Q: An arginine on a helix of this alpha/beta hydrolase from Erysipelotrichales forms two salt bridges with an 84-residue minibinder. How is the rest of the interface built?

Target: MDWVVNELKPMIDQKYRTIPFRECTGIGGSSMGGLMAFYTVIRYNQLFSKAACLSPALSLCIHQLQEEMNHHDLNKDTRVYWSFGTGEVSNVQFFLKNIQLFNDEIVRREAQSYIHIVRNGGHNEATWGKQNQLYFDVLWK

Starting binder: MSSEEKMEAFIKLLDIFEDNGKSPQEIQKVLRELAKEVSPEGKYKALKEEAKELGIDPSLVDLFVEAFKGFNIFLFDKDDLKNN

Co-folded model of the target and the binder:
Amino acid sequence: MDWVVNELKPMIDQKYRTIPFRECTGIGGSSMGGLMAFYTVIRYNQLFSKAACLSPALSLCIHQLQEEMNHHDLNKDTRVYWSFGTGEVSNVQFFLKNIQLFNDEIVRREAQSYIHIVRNGGHNEATWGKQNQLYFDVLWK
Amino acid sequence: MSSEEKMEAFIKLLDIFEDNGKSPQEIQKVLRELAKEVSPEGKYKALKEEAKELGIDPSLVDLFVEAFKGFNIFLFDKDDLKNN
């Protein structure tokens, strides 16, 4: 305790001036990582203003995400990028409905949300890796 | 361990750290270090020592890291755009 409180914490606090501004900071991920990117931007919205949620596994945690949103403010400069490939599943509309659910709540809170449908995109790095420039452009217009 | 159980373990560790006084900025630092994790044993060791000092079972840190490494998560900054 003493070393952490007296030495480490002061050193970390002195470095806060080099931590990127919230408005310049994003988190992203694919599949489970896409879910966690969204969770993180909600829970720590004071630190992350942007999320790139690629093929997010939202169906696993719908209620937990909704509860997290109910307990946190969402700053209006927040931007979320969603993507889903039409080649990932046979019932694309089921998975897009989950994305739309959170898209609508983000918009209701006057933040910004963008959904990108990748025609014939798969649940794989080849599809996700090609989107870097697109979500950068969307998130920092 | 199911994806839901991994998610719950992840959330539980964050709750424990916050309950024990870790600031949001300190949590962001932890997340940034985990996102860069290829295999820096020193970063895991520091996190386990911090958990131990808080009275947290260090094996919870192992579950947290295992869940996080199973996710495809990355952090990025606006400056990354200018270099692309």

A: The binder's first two helices lie around that arginine, target R43, while its strand pairs with target G26 and G28. Every structure and outcome here is a model's prediction, plausible but untested by experiment. Each round alters the binder of the parent, the best design so far.

Q: What does I11->Y/L14->F do in the first helix?

A: It ranks far worse, with no reliable pose. In the parent, I11 rests on target Y39 and L14 on target R43. Two aromatic rings may crowd this helix contact.

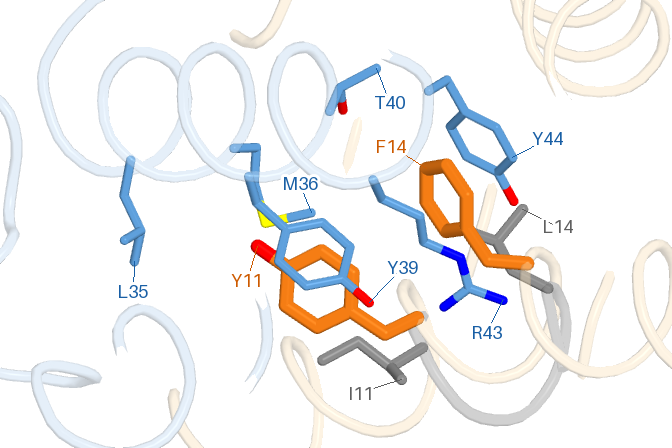
I11->Y/L14->F near target Y39 and R43, with old side chains gray, new ones orange and target residues blue. In every panel, a dashed line is a polar contact in that particular model; the text goes by what most predictions agree on, which may be fewer bonds.

Q: And E18->W/F71->Y?

A: The calculation strongly disfavors it and finds no convincing complex. Tryptophan cannot keep E18's salt bridge to target R43, and E18 also hydrogen-bonds to target Y44. Tyrosine adds a hydroxyl where loop residue F71 meets target M32 and M36. Either could be costly.

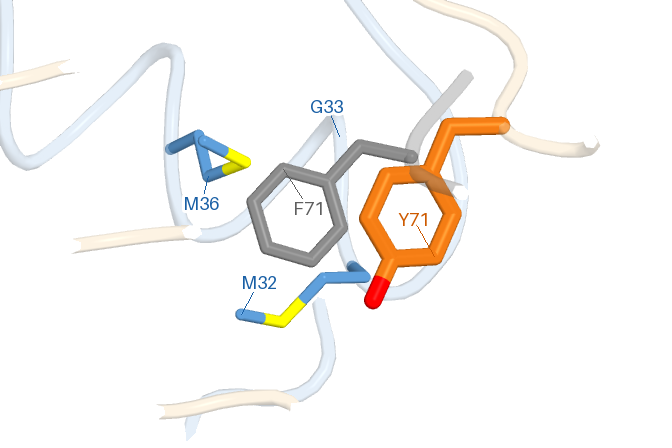
F71->Y beside target M32 and M36.

Q: How does E4->Y/L14->F/L75->M fare?

A: Predicted binding is far worse, and the placement uncertain. E4 has no steady partner, while L75, on the strand, touches target I27 and F48. The recurrence of L14->F makes it a suspect, without proof.

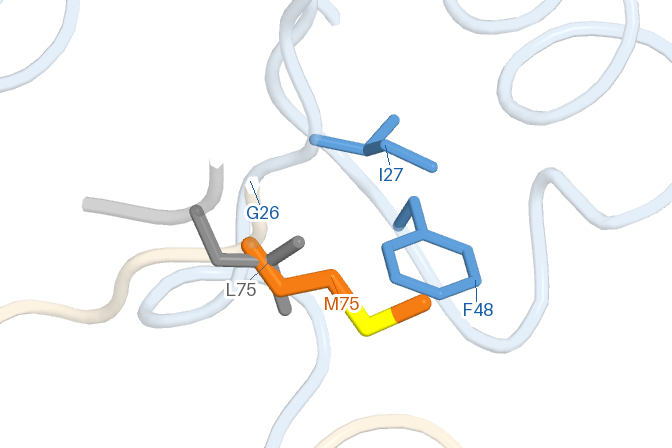
L75->M beside target I27 and F48.

Q: What about L31->P/F74->M/D77->F?

A: This ranks far worse, without a trustworthy pose. L31 and D77 only graze the target, whereas F74 covers target G28, G29 and Y135. Proline lacks a backbone NH and may break the second helix, though its effect is not isolated.

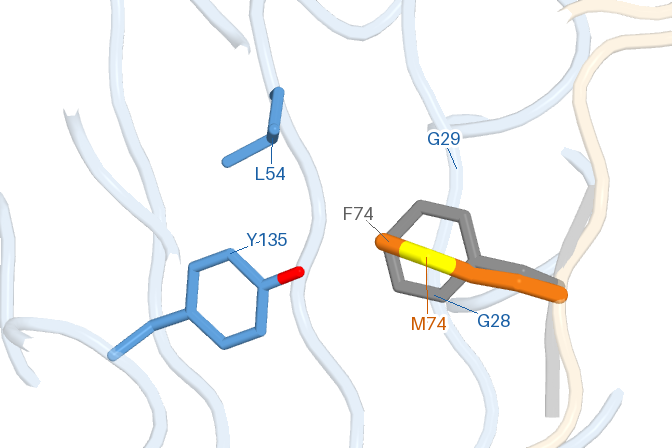
F74->M near target G28, G29 and Y135.

Q: And D15->R/E53->M?

A: The pair is heavily disfavored by the calculation, and no clear binding mode emerges. E53 has no lasting contact, but D15 forms a salt bridge with target R43. Replacing that attraction with two positive charges is the likelier problem.

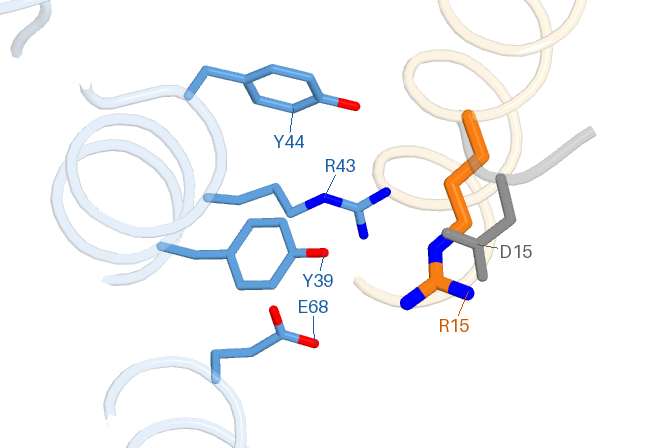
D15->R near target R43.

Q: What comes of E8->K/L75->F/K82->E?

A: It is predicted to bind better and becomes the parent. Only position 75 holds steady contacts, with phenylalanine meeting target I27 and F48 as leucine did. The ring may fill that hydrophobic patch better, but the charge swaps could also contribute. The gain comes despite lost hydrogen bonds from binder Q28 and N72 to the backbone of target L47 and S30.

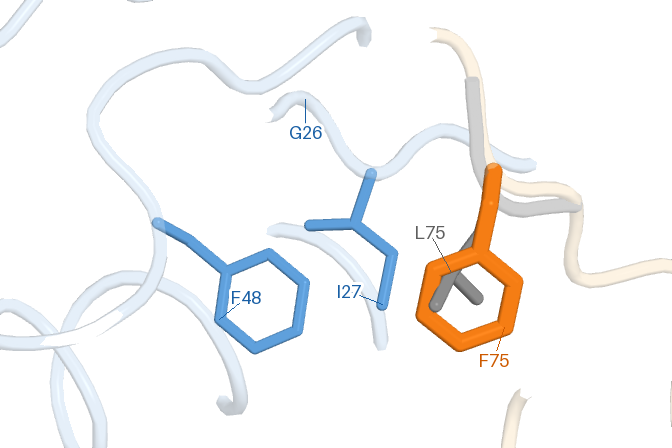
L75->F against target I27 and F48.

Q: What does I27->W do alone?

A: The design ranks far worse and has no dependable pose. Binder I27, in the second helix, lies against target Y44, where an indole is probably too bulky.

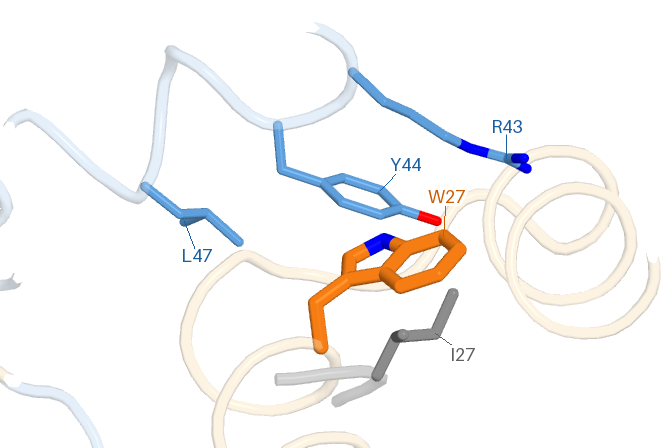
I27->W near target R43, Y44 and L47.

Q: And V38->P, in a loop?

A: The calculation favors it, so it is carried forward. Neither residue has a steady target contact. Elsewhere, binder K6, M7 and K8 gain contacts with target M32, Y39 and Q64 respectively, while a few others lapse. Proline may stiffen the loop and adjust how the helices sit.

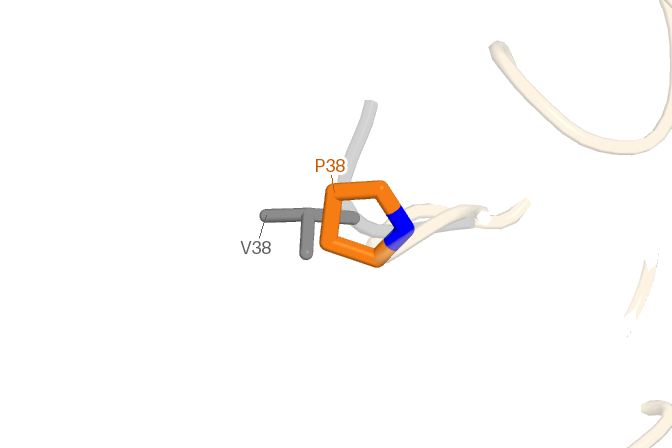
V38->P, with no target residue close enough to draw.

Q: How about I27->V/K78->E?

A: It ranks worse. Valine still reaches target Y44. Just past the strand, glutamate still touches target C24 but loses K78's backbone hydrogen bond to it and the contact with target W140. That loosening may explain the drop, although the smaller valine could share the blame.

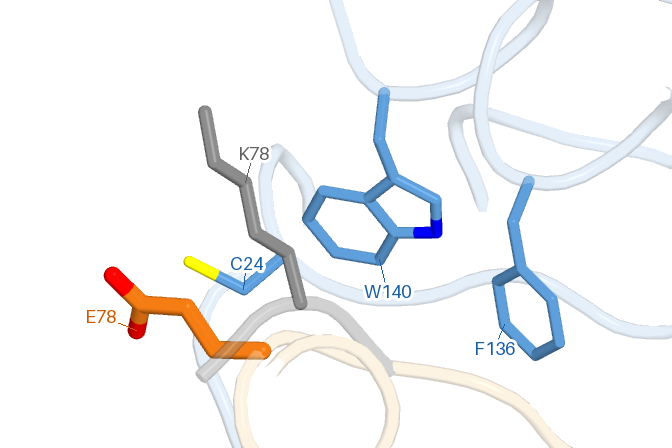
K78->E near target C24 and W140.

Q: And Q25->K/E33->R, in the second helix?

A: Predicted binding is better, making this the parent. K25 keeps glutamine's contact with target L47 but not with I19, and position 33 has no steady partner either way. Binder F76 picks up target F136. The added positive charge might help, but the contacts offer no clear explanation.

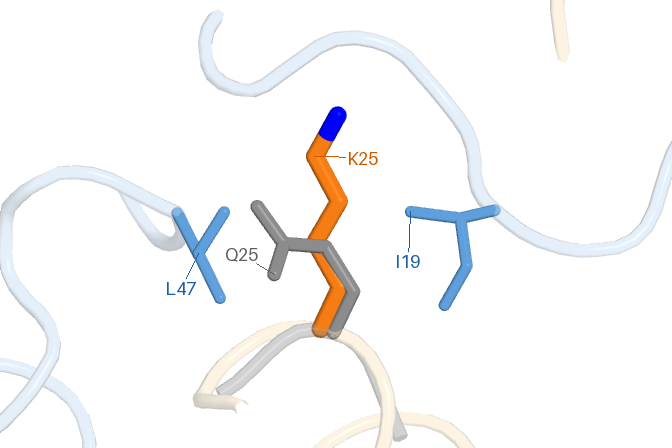
Q25->K near target I19 and L47.

Q: What follows from the binder's Y44->K/F64->S?

A: This ranks better and is kept. Neither position, in the third helix and a loop, engages the target before or after. Binder M7, L14 and P24 gain contacts with target M36, Y44 and L47 respectively, while others go, including F76's with target F136. Any benefit is presumably indirect.

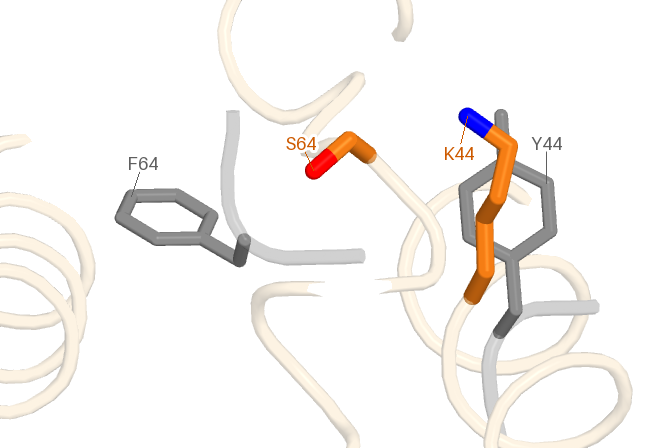
Y44->K/F64->S, with no target residue near enough to show.

Q: And L14->R/Q28->E?

A: It is predicted to bind far worse, with no credible pose. L14 now sits among target Y39, R43 and Y44, so arginine would bring like charge beside R43. Glutamate would put a charge where Q28 touches target F48. Both seem poorly matched.

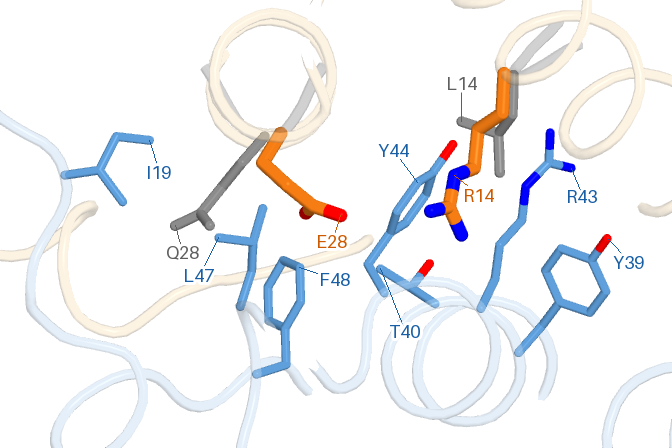
L14->R/Q28->E near target Y39, R43, Y44 and F48.

Q: What does D79->N do?

A: The ranking is about the same, and the parent stays. Neither loop residue holds a steady contact, so this charge appears dispensable. Binder K29 lets go of target I19 at no evident cost.

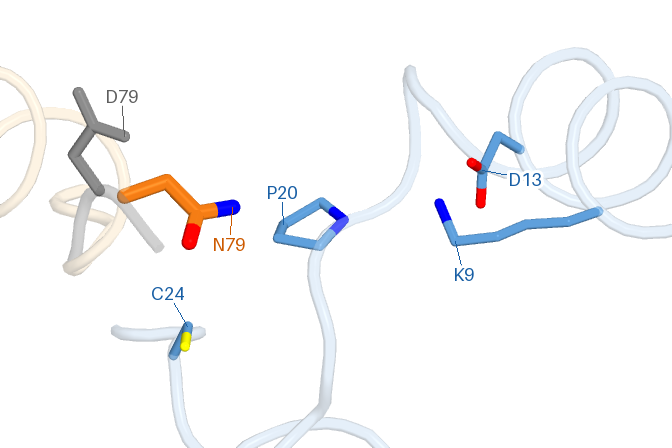
D79->N near target P20 and C24.

Q: And I11->F/K44->A/D80->E?

A: The calculation strongly disfavors it. F11 keeps target Y39 and adds C61 and Q64, but binder M7 and F10 both lose Y39. Positions 44 and 80 remain out of steady contact. The ring may displace its neighbors, which would also fit the round with tyrosine here.

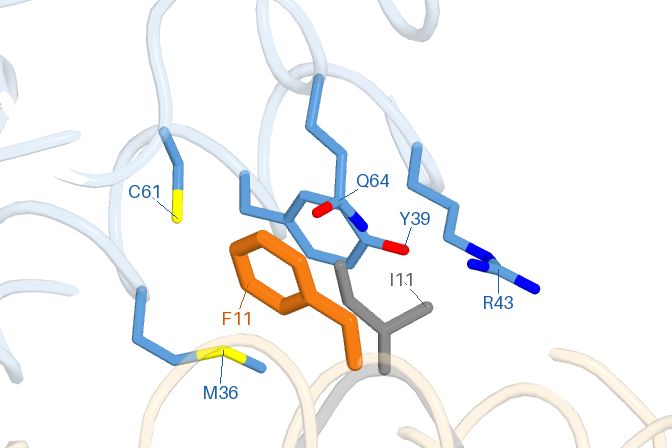
I11->F among target Y39, C61 and Q64.

Q: How does F76->Y fare on the strand?

A: It ranks worse. Tyrosine keeps the backbone bond to target G26 and adds a hydrogen bond to Y135, but gives up packing against G26, I27, K50, A52 and L139. The hydroxyl probably pulls the ring out of a mostly nonpolar pocket.

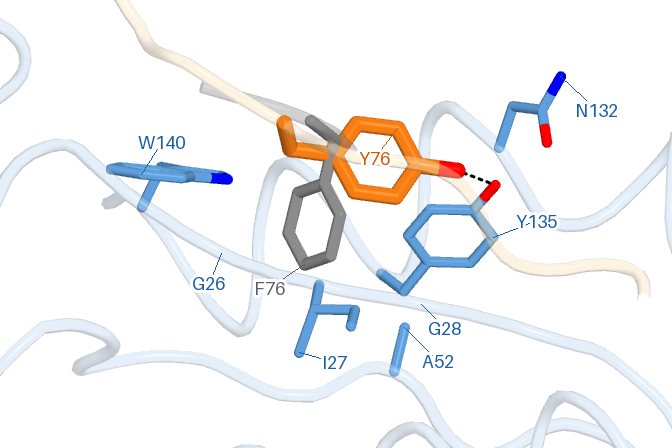
F76->Y near target A52, Y135 and W140.

Q: And K29->L/D80->S?

A: Predicted binding is essentially unchanged, so neither is adopted. Leucine touches target I19 just as lysine does, and position 80 has no regular partner either way.

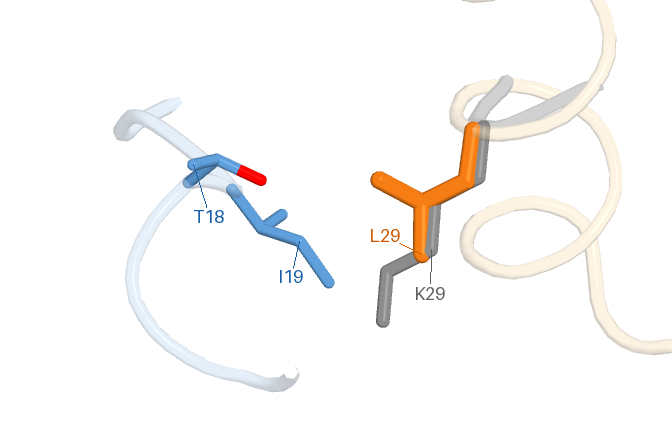
K29->L beside target I19.

Q: What about F74->K/F76->M/L81->I?

A: It ranks about level with the parent, which stands. Both strand positions keep their backbone bonds. K74 loses phenylalanine's packing on target G28, G29, L54 and Y135, while M76 still fills part of the pocket at target I27, A52 and Y135. I81 newly reaches target F136 and W140, perhaps compensating.

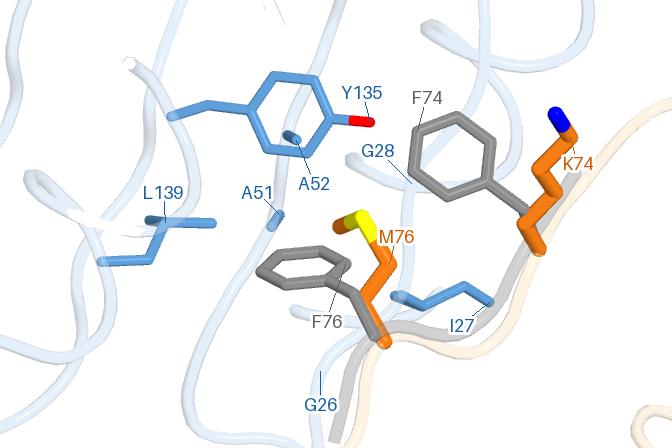
F74->K/F76->M near target G28, A52 and Y135.

Q: And I73->Q/K78->R?

A: This is predicted to bind worse. On the strand, polar Q73 keeps target G33 but loses isoleucine's hydrophobic contact with M36. R78 holds target C24 but loses both packing and a hydrogen bond to W140. Either loss could account for it.

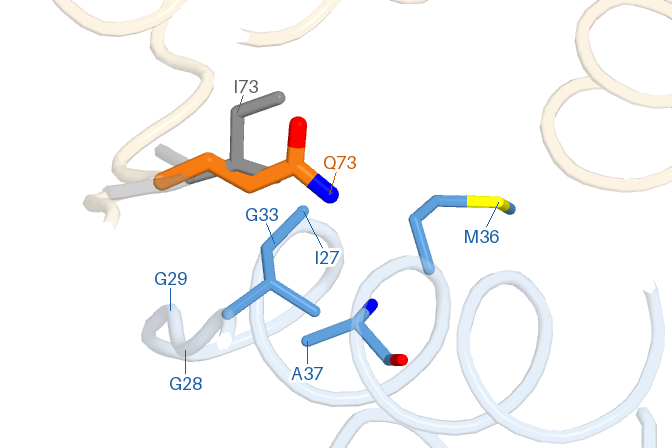
I73->Q near target G33 and M36.

Q: What does L31->V/I73->Y do?

A: It ranks far worse. Position 31 still only brushes the target. Y73 trades target G33 for I27 and A37, keeps M36 and hydrogen-bonds to T40, yet binder E18 and P24 lose their packing on target Y44. The large ring may wedge the helices away.

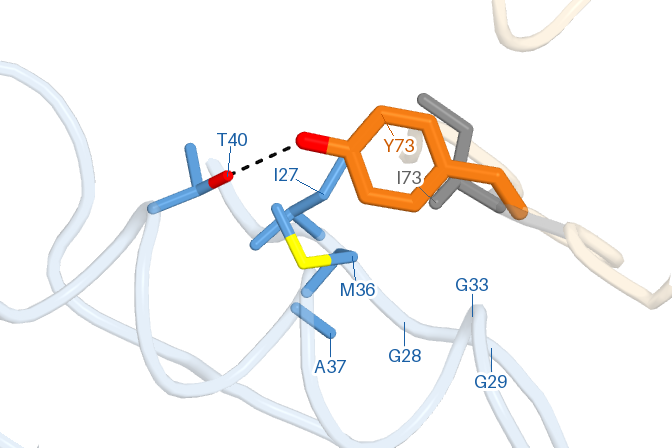
I73->Y near target I27, M36 and T40.

Q: Which design comes out best overall?

A: The one carrying E8->K/Q25->K/E33->R/V38->P/Y44->K/F64->S/L75->F/K82->E. It ranks far better than the start, with a confidently predicted interface, although only K25 and F75 among these changes hold steady target contacts.

Final binder: MSSEEKMKAFIKLLDIFEDNGKSPKEIQKVLRRLAKEPSPEGKKKALKEEAKELGIDPSLVDLSVEAFKGFNIFFFDKDDLENN

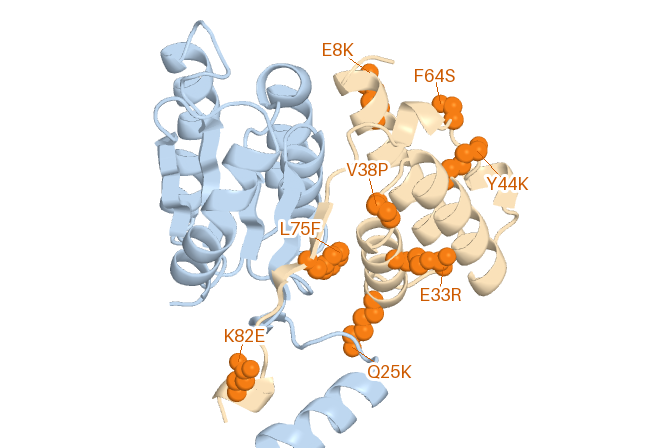
The final complex, with the target pale blue, the binder pale orange and changed side chains as orange spheres.

Q: What does this target want from a binder?

A: The predictions favor acidic residues at binder 15 and 18 facing target R43, and medium aliphatic side chains at 11, 14 and 27 against target Y39 and Y44, with M7 and F10 covering target M36 and Y39.

They also favor a strand and flanking loops whose backbone pairs with target S30, G28, G26 and C24. It carries isoleucine at 73, phenylalanine at 75 and a nonpolar residue at 76, followed by K78 reaching target W140. Position 74 appears more tolerant.

Designs rank worse with aromatic bulk at binder 11, 14, 27 or 73, positive charge beside target R43, or a hydroxyl on the ring at 76. Of these, only I27->W and F76->Y appear as single changes, so the rest remain inferences.